The target was the large ribosomal subunit protein uL23 of Methanococcus maripaludis. Its site was a largely helical surface on which hydrophobic side chains lay alongside acidic ones. The binder was a 119-residue nanobody, numbered here sequentially and not by an antibody scheme. All structures and binding outcomes below were computed predictions, not measurements.

Target sequence: MDAFDVIKTPIVSEKTMKLIEEENRLVFYVERKATKADVRAAIKELFDAEVADINTSITPKGKKKAYITLKDEYNAGEVAASLGIY

Starting binder sequence: QVQLQESGGGLVQAGGSLRLSCAASGKISRKYAMGWYRQAPGKEREFVAAISKGGNTRYADSVKGRFTISRDNAKNTVYLQMNSLKPEDTAVYYCAAVNALNFFEVGYWGQGTQVTVSS

This is the structural model for those sequences.
Amino acid sequence: MDAFDVIKTPIVSEKTMKLIEEENRLVFYVERKATKADVRAAIKELFDAEVADINTSITPKGKKKAYITLKDEYNAGEVAASLGIY
Amino acid sequence: QVQLQESGGGLVQAGGSLRLSCAASGKISRKYAMGWYRQAPGKEREFVAAISKGGNTRYADSVKGRFTISRDNAKNTVYLQMNSLKPEDTAVYYCAAVNALNFFEVGYWGQGTQVTVSS
């Protein structure tokens, strides 16, 4: 699956900003059919970053959220800044 | 201060090739996706190609198969190889640092380099 089709939009809130800063974790809406493997590959292709852990959930509206923890060698804050979140 | 500087533009015959370069500061190159855009006289600036930090590429339909974007992270430089050039490719070409998820959200623009394709 094409990386641009997997990662949709960042989810920006006070809560997700704390996840970035305190847990090295990014939150995105992702393609509903995307697997965790698809998400991992997309993060590498878009941001040149490696993933430590991925959790997903489905919202009541049927959108898929991915909570993506980067490996310690990578900085979620730098990724977030490149996306205009800061 | 100049954060993005294009070079390599010029006059070329139709069917010819040209390679554009964009020198970026290391902070810009390591942080952003990079792209090429162009503006023909009397037209709006349009997307040409983009490359993500991890090397994923996107192209406008009008240039697919003819243009190749690449980057050299060690030199903080982005390239646009333009082959099979047409008069319609005549424009000022701009390098840009862009949002990886939205190539229309530009953080920084270069100054532009003229490409003229004669028939």

In the starting complex, binder CDR1 lay against target Ala81 and Ser82, while CDR2 covered target Phe4 and the stretch from Glu45 to Asp48. CDR3 met the target's hydrophobic Phe4, Ile7, Phe28, Phe47 and Leu83. Each variant was compared with the parent sequence, meaning the best design up to that point.

## Variant 1: L101F

With L101F, binding to the target was likely to be poorer. In the parent sequence, CDR3 Leu101 packed against target Ile7, Phe28, Phe47 and Leu83. The variant could not be placed reliably on the target. Phenylalanine is also hydrophobic, so its larger, flatter shape may have been the difficulty.

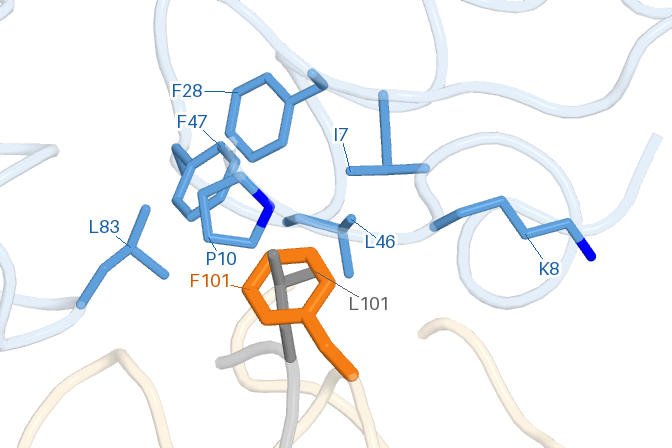
L101F is shown with the old side chain in gray, the new one in orange and target residues, including Ile7, Phe28, Phe47 and Leu83, in blue. Each close-up shows one of several predicted models, with close polar atoms joined by dashes; a bond that most other predictions lack is treated as absent in the text.

## Variant 2: L101D

With L101D in place, the binder was predicted to underperform the parent sequence. No dependable binding arrangement emerged. Aspartate is short and charged, and burying it among the nonpolar target residues that surrounded binder Leu101 would probably strip away its water with little in return.

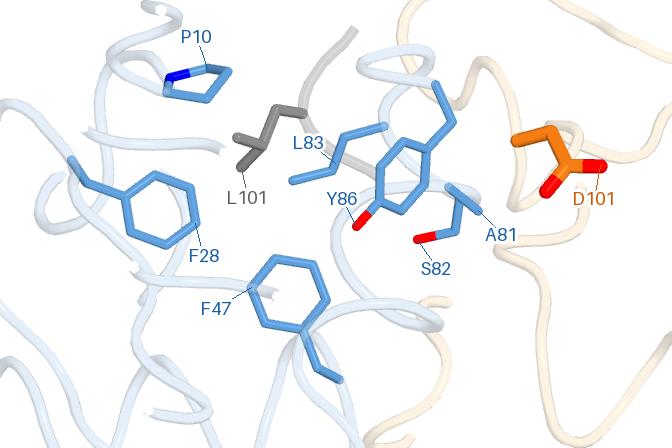
L101D is overlaid on the parent pose near target Phe28, Phe47 and Leu83.

## Variant 3: A100I+L101I

The A100I+L101I variant was expected to bind less avidly than the parent sequence. Binder Ala100 had rested on target Phe47, which binder Leu101 also touched, but the new contacts were uncertain. Added bulk at position 100 or branching near the backbone at position 101 could have disturbed the fit of CDR3.

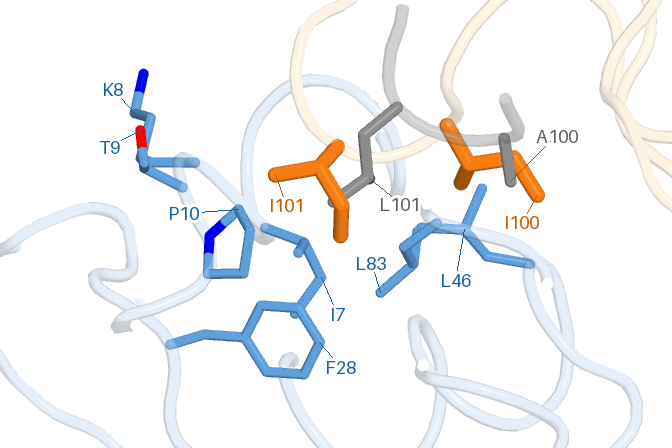
A100I+L101I is shown with target Ile7, Phe28, Leu46 and Leu83.

## Variant 4: K31Q+L101F

With K31Q+L101F, the binder was expected to bind less tightly. CDR1 Lys31 had lain against target Ala81 and Ser82, and neither new residue could be located with confidence. Since L101F was unfavorable alone, it may have sufficed here; the neutral glutamine did not rescue it.

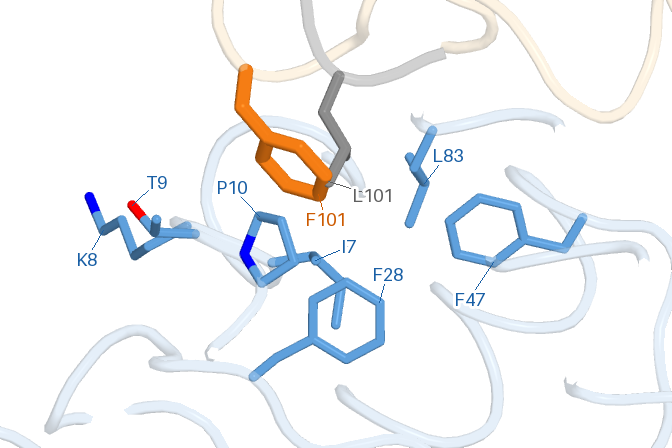
The L101F change is shown among target Ile7, Phe28, Phe47 and Leu83.

## Variant 5: A100P+F103V

As a result of A100P+F103V, predicted affinity decreased. In CDR3, Ala100 had contacted target Phe47 and Phe103 had contacted target Phe4. The variant's position on the target was unresolved. Proline restricts the backbone and valine removes an aromatic ring, and either could have loosened the loop's packing.

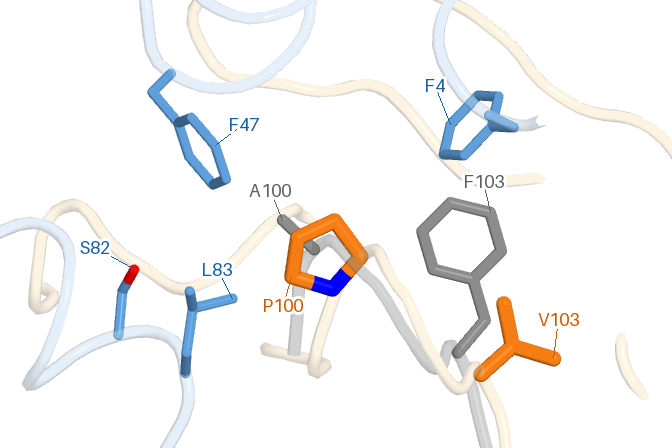
A100P+F103V is overlaid on the parent pose beside target Phe4, Phe47, Ser82 and Leu83.

## Variant 6: T57V+R58V

For the binder carrying T57V+R58V, modelled association was disfavored relative to the parent sequence. In CDR2, Thr57 had only grazed target Phe4, whereas Arg58 packed against it. No reliable complex was obtained, but valine plausibly lacked the reach that lets arginine lie along an aromatic ring.

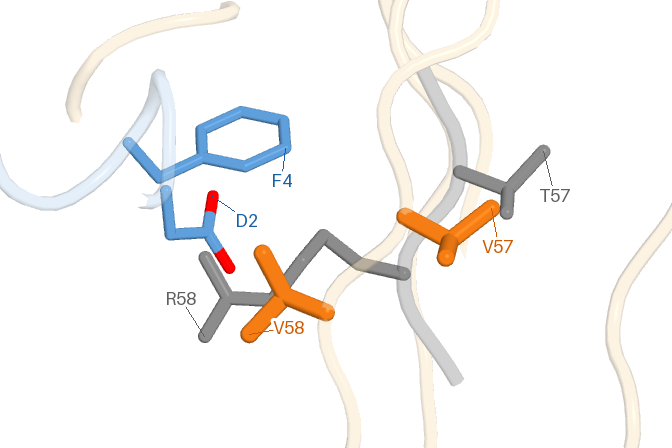
T57V+R58V is shown with target Asp2 and Phe4.

## Variant 7: S52K+K53R

Once S52K+K53R was introduced, binding was predicted to be poorer. Binder Ser52 had hydrogen-bonded to the backbone of target Glu45 and touched Leu46, while binder Lys53 lay against target Phe47 and Asp48. The new contacts could not be established. K53R preserved the charge, making the replacement of a small serine by a long lysine the likelier cause.

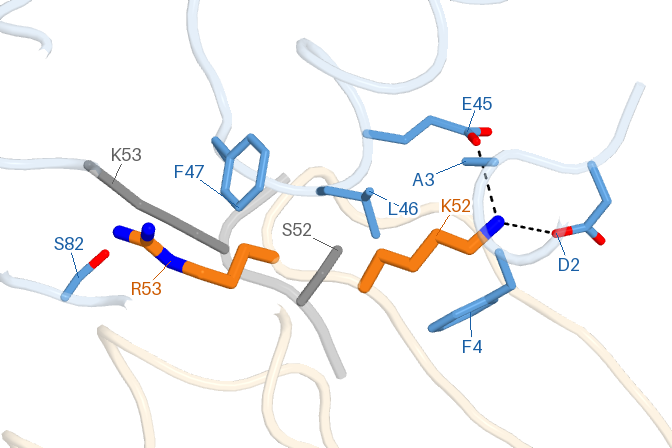
S52K+K53R is shown near target Phe4, Glu45, Leu46 and Phe47.

## Variant 8: S52F

With S52F in place, the modelled binder appeared to underperform the parent sequence. This single change removed the hydroxyl that had bonded to the backbone of target Glu45, and it left no well-defined complex. Binder position 52 probably sat too close to the target to trade that bond for a bulky ring.

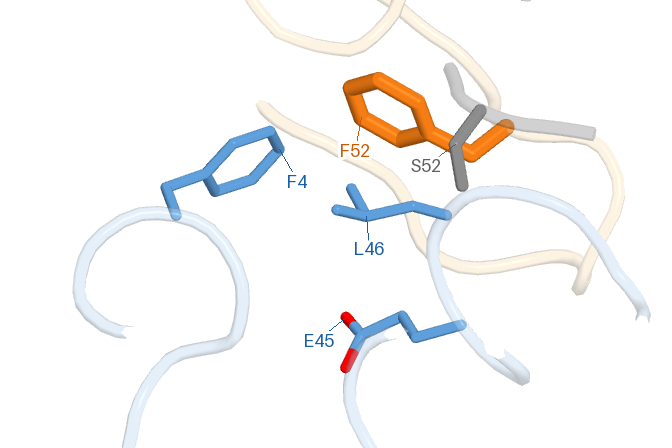
S52F is shown beside target Phe4, Glu45 and Leu46.

## Variant 9: G54L+R58A

The G54L+R58A variant was predicted to bind less avidly than the parent sequence. Binder Gly54 had shared a backbone-to-backbone hydrogen bond with target Glu45, and binder Arg58 had covered target Phe4. Although the variant's placement was uncertain, leucine may have crowded the first contact while alanine shrank the second.

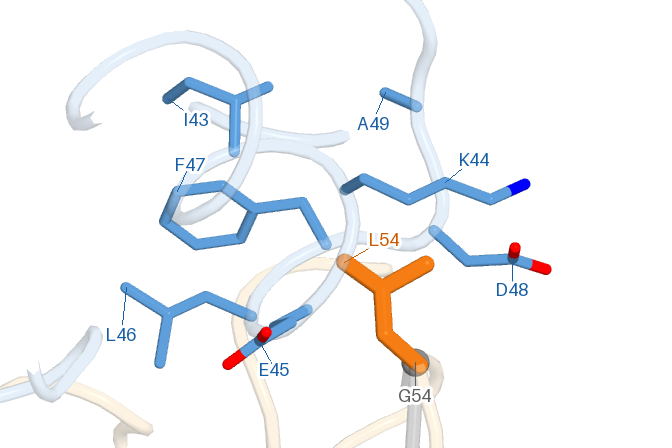
G54L is overlaid on the parent pose near target Lys44, Glu45 and Asp48.

## Variant 10: K31D+G54S

With K31D+G54S, the binder was expected to bind less tightly. Binder Lys31 had contacted target Ala81 and Ser82, and binder Gly54 had bonded to target Glu45; what replaced these contacts was unclear. A negative charge might have suited this acidic region poorly, or serine might have hindered a backbone conformation that glycine adopts easily.

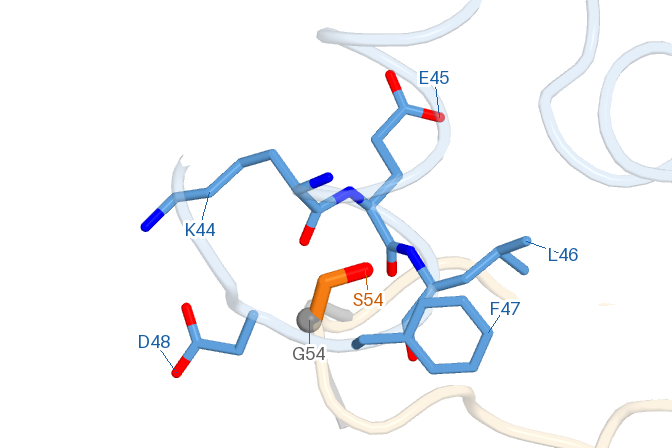
G54S is overlaid on the parent pose beside target Lys44 through Asp48.

## Variant 11: G54L

As a result of G54L, computed affinity decreased. The binder lacked a trustworthy placement even with its Arg58 retained, so leucine was unfavorable by itself. The close backbone approach of binder Gly54 to target Glu45 may have depended on glycine's flexibility and lack of a side chain.

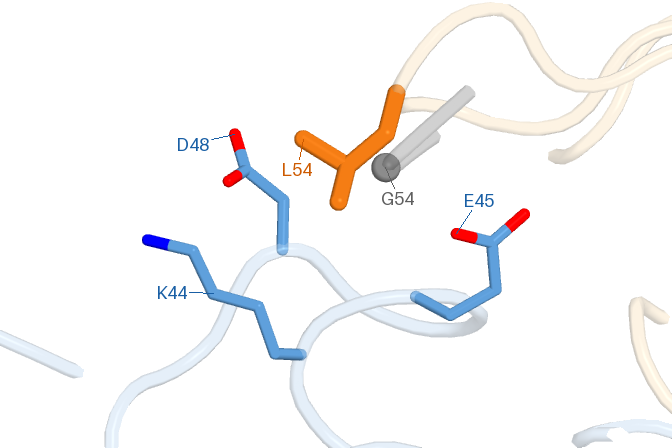
G54L is shown with target Lys44, Glu45 and Asp48.

## Variant 12: G55Y+N56K

For the binder carrying G55Y+N56K, predicted association was strongly favored over the parent sequence. Binder Asn56 had hydrogen-bonded to target Glu45; lysine instead formed a salt bridge with target Asp2 and kept the packing on Phe4. Binder Tyr55, like the glycine before it, only brushed target Glu45, and binder Ala100 lost its contact with target Phe47.

The new charge pair may have helped, as may an effect of tyrosine on the shape of CDR2, but the two changes were not tested separately. Both were carried forward into the new parent sequence.

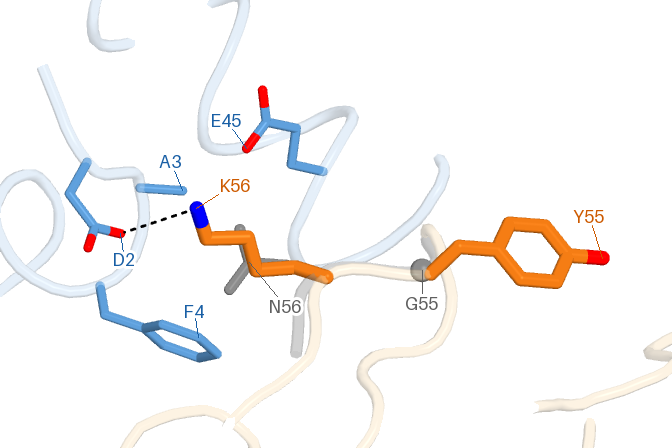
G55Y+N56K is shown with target Asp2, Ala3, Phe4 and Glu45.

## Variant 13: S52R+G54Y

When S52R+G54Y was made, binding was predicted to be far poorer. Binder Ser52 and Gly54 had both hydrogen-bonded to the backbone of target Glu45, and their replacements gave no credible complex. As with earlier changes at these positions, large side chains probably kept CDR2 from approaching closely.

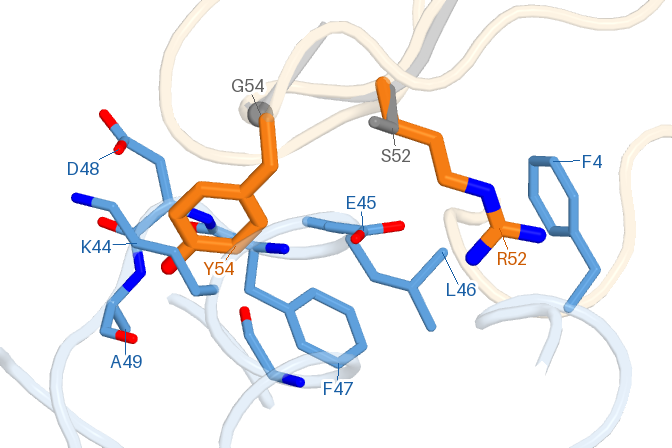
S52R+G54Y is overlaid on the parent pose near target Phe4, Glu45, Leu46 and Asp48.

## Variant 14: K31N

With K31N in place, the binder was predicted to outbind the parent sequence. Binder Lys31 by then made a backbone hydrogen bond to target Ser82. Asparagine kept it and added packing against target Glu78, suggesting that a compact, neutral amide fitted well against this helix. K31N was carried forward.

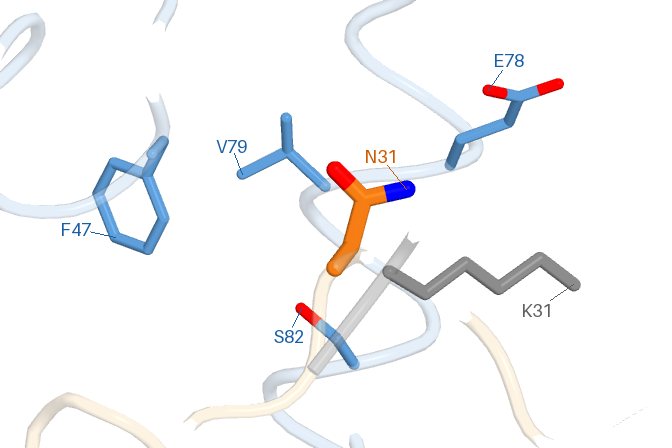
K31N is shown beside target Phe47, Glu78, Val79 and Ser82.

## Variant 15: N31I+R58K

The N31I+R58K variant was expected to bind far less avidly than the parent sequence. Binder Asn31 had contacted target Glu78 and Ser82, while binder Arg58 at this stage formed a salt bridge with target Asp2 and lay on Phe4. The variant's binding geometry was uncertain. Isoleucine may have suited its polar neighbors poorly, or lysine, despite its charge, may have been no substitute for arginine's flat guanidinium group.

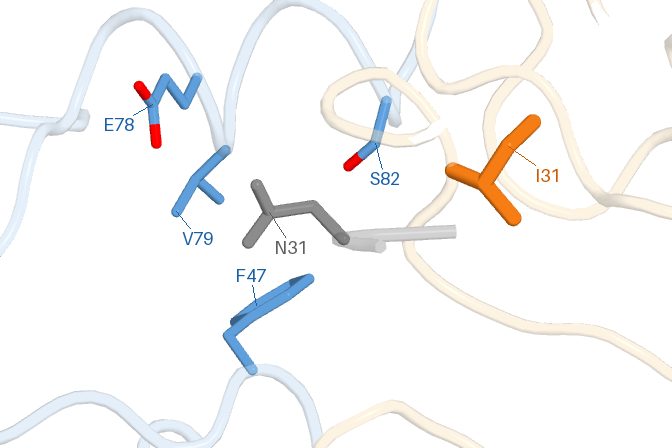
N31I is overlaid on the parent pose near target Glu78, Val79 and Ser82.

## Variant 16: Y55T+F103V

With Y55T+F103V, the binder was expected to bind less tightly. Binder Phe103 had packed against target Phe4, whereas valine made no lasting contact. In CDR2, backbone hydrogen bonding to target Glu45 shifted from binder Gly54 to Thr55 and Lys56, and the lysine's packing moved from target Glu45 to Leu46. The lost aromatic contact, the CDR2 rearrangement or both could have been responsible.

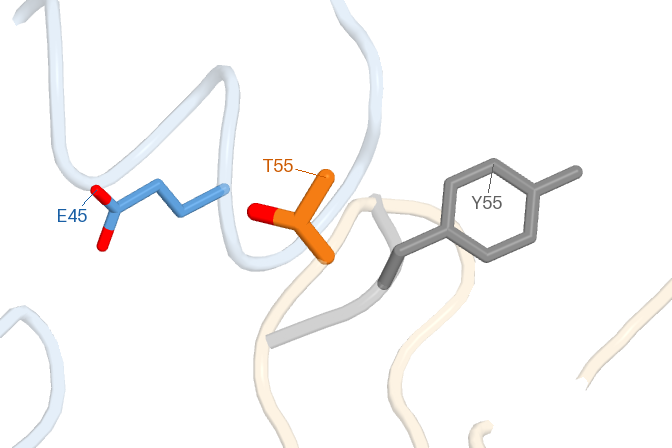
Y55T is shown with target Glu45.

## Variant 17: S52T+L101G

As a result of S52T+L101G, predicted affinity decreased sharply. Binder Leu101 had nestled against target Ile7, Phe28 and Leu83, and binder Ser52 had engaged target Glu45 and Leu46. No secure placement was found for the variant. Removing the leucine side chain probably left the hydrophobic patch uncovered, although threonine's extra methyl group may also have crowded CDR2.

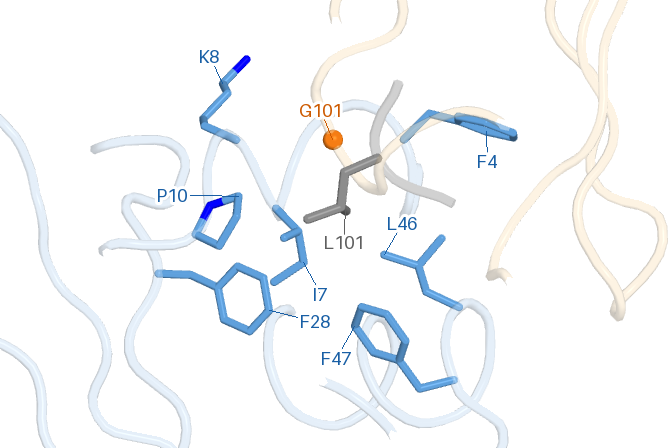
L101G is shown among target Ile7, Pro10, Phe28 and Phe47.

## Variant 18: K56A+F104D

For the binder carrying K56A+F104D, modelled association was favored over the parent sequence. Binder Ala56 kept the packing on target Phe4 and Glu45 without lysine's salt bridge to Asp2, so that bridge appeared dispensable here. Binder Arg58 gained a salt bridge with target Asp5, while binder Asn31 lost its contact with target Glu78.

Binder position 104 made no persistent target contact as either phenylalanine or aspartate, so contacts did not explain its role. The smaller residue at position 56 may have let Arg58 reposition, but neither change could be credited alone. Both were retained.

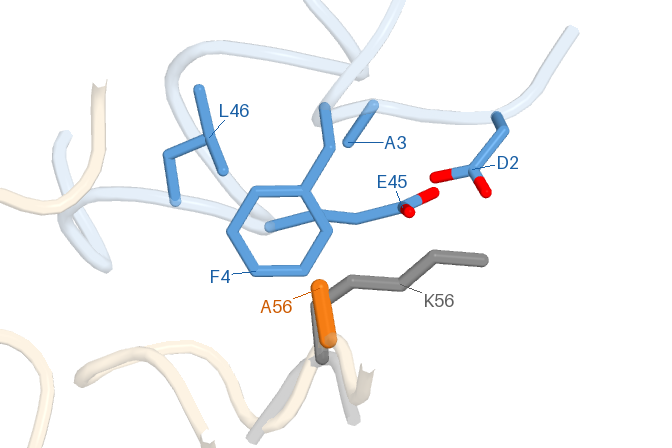
K56A is shown with target Asp2, Phe4, Glu45 and Leu46.

## Final design and preferences of the site

Variant 18 ranked best overall. It differed from the start by K31N+G55Y+N56A+F104D and was predicted to bind far better, with a confidently modelled interface.

Final binder sequence: QVQLQESGGGLVQAGGSLRLSCAASGKISRNYAMGWYRQAPGKEREFVAAISKGYATRYADSVKGRFTISRDNAKNTVYLQMNSLKPEDTAVYYCAAVNALNFDEVGYWGQGTQVTVSS

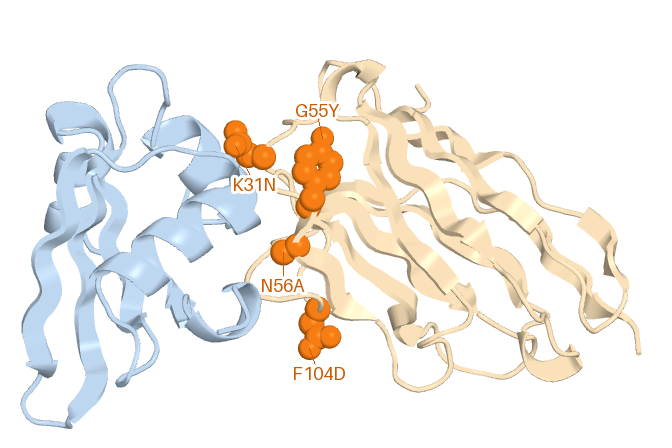
The whole final complex is shown with the target in pale blue, the binder in pale orange and the side chains that differ from the start as orange spheres.

The predictions favored a binder that combined hydrophobic packing with hydrogen bonds to the target backbone. In CDR3, this meant leucine at position 101 against target Ile7, Phe28 and Leu83, and an aromatic Phe103 against target Phe4. Binder Asn99, which was never varied, bonded to the backbone of target Leu83. In CDR1, asparagine was preferred to lysine at position 31, beside target Val79 and Ser82.

In CDR2, the predictions favored small Ser52 and Gly54 against the backbone of target Glu45, with binder Lys53 alongside target Leu46 to Asp48. Binder Arg58 suited target Phe4 and the acidic Asp2 and Asp5. Alanine sufficed at binder position 56, in a design that also carried Tyr55 and Asp104, whose separate contributions were unknown.

The clearest things to avoid in the binder, according to the predictions, were bulky side chains at positions 52 and 54 and an aromatic or acidic residue at 101. Replacing Ala100, Arg58 or Phe103 was also disfavored, though only ever in combination with another change.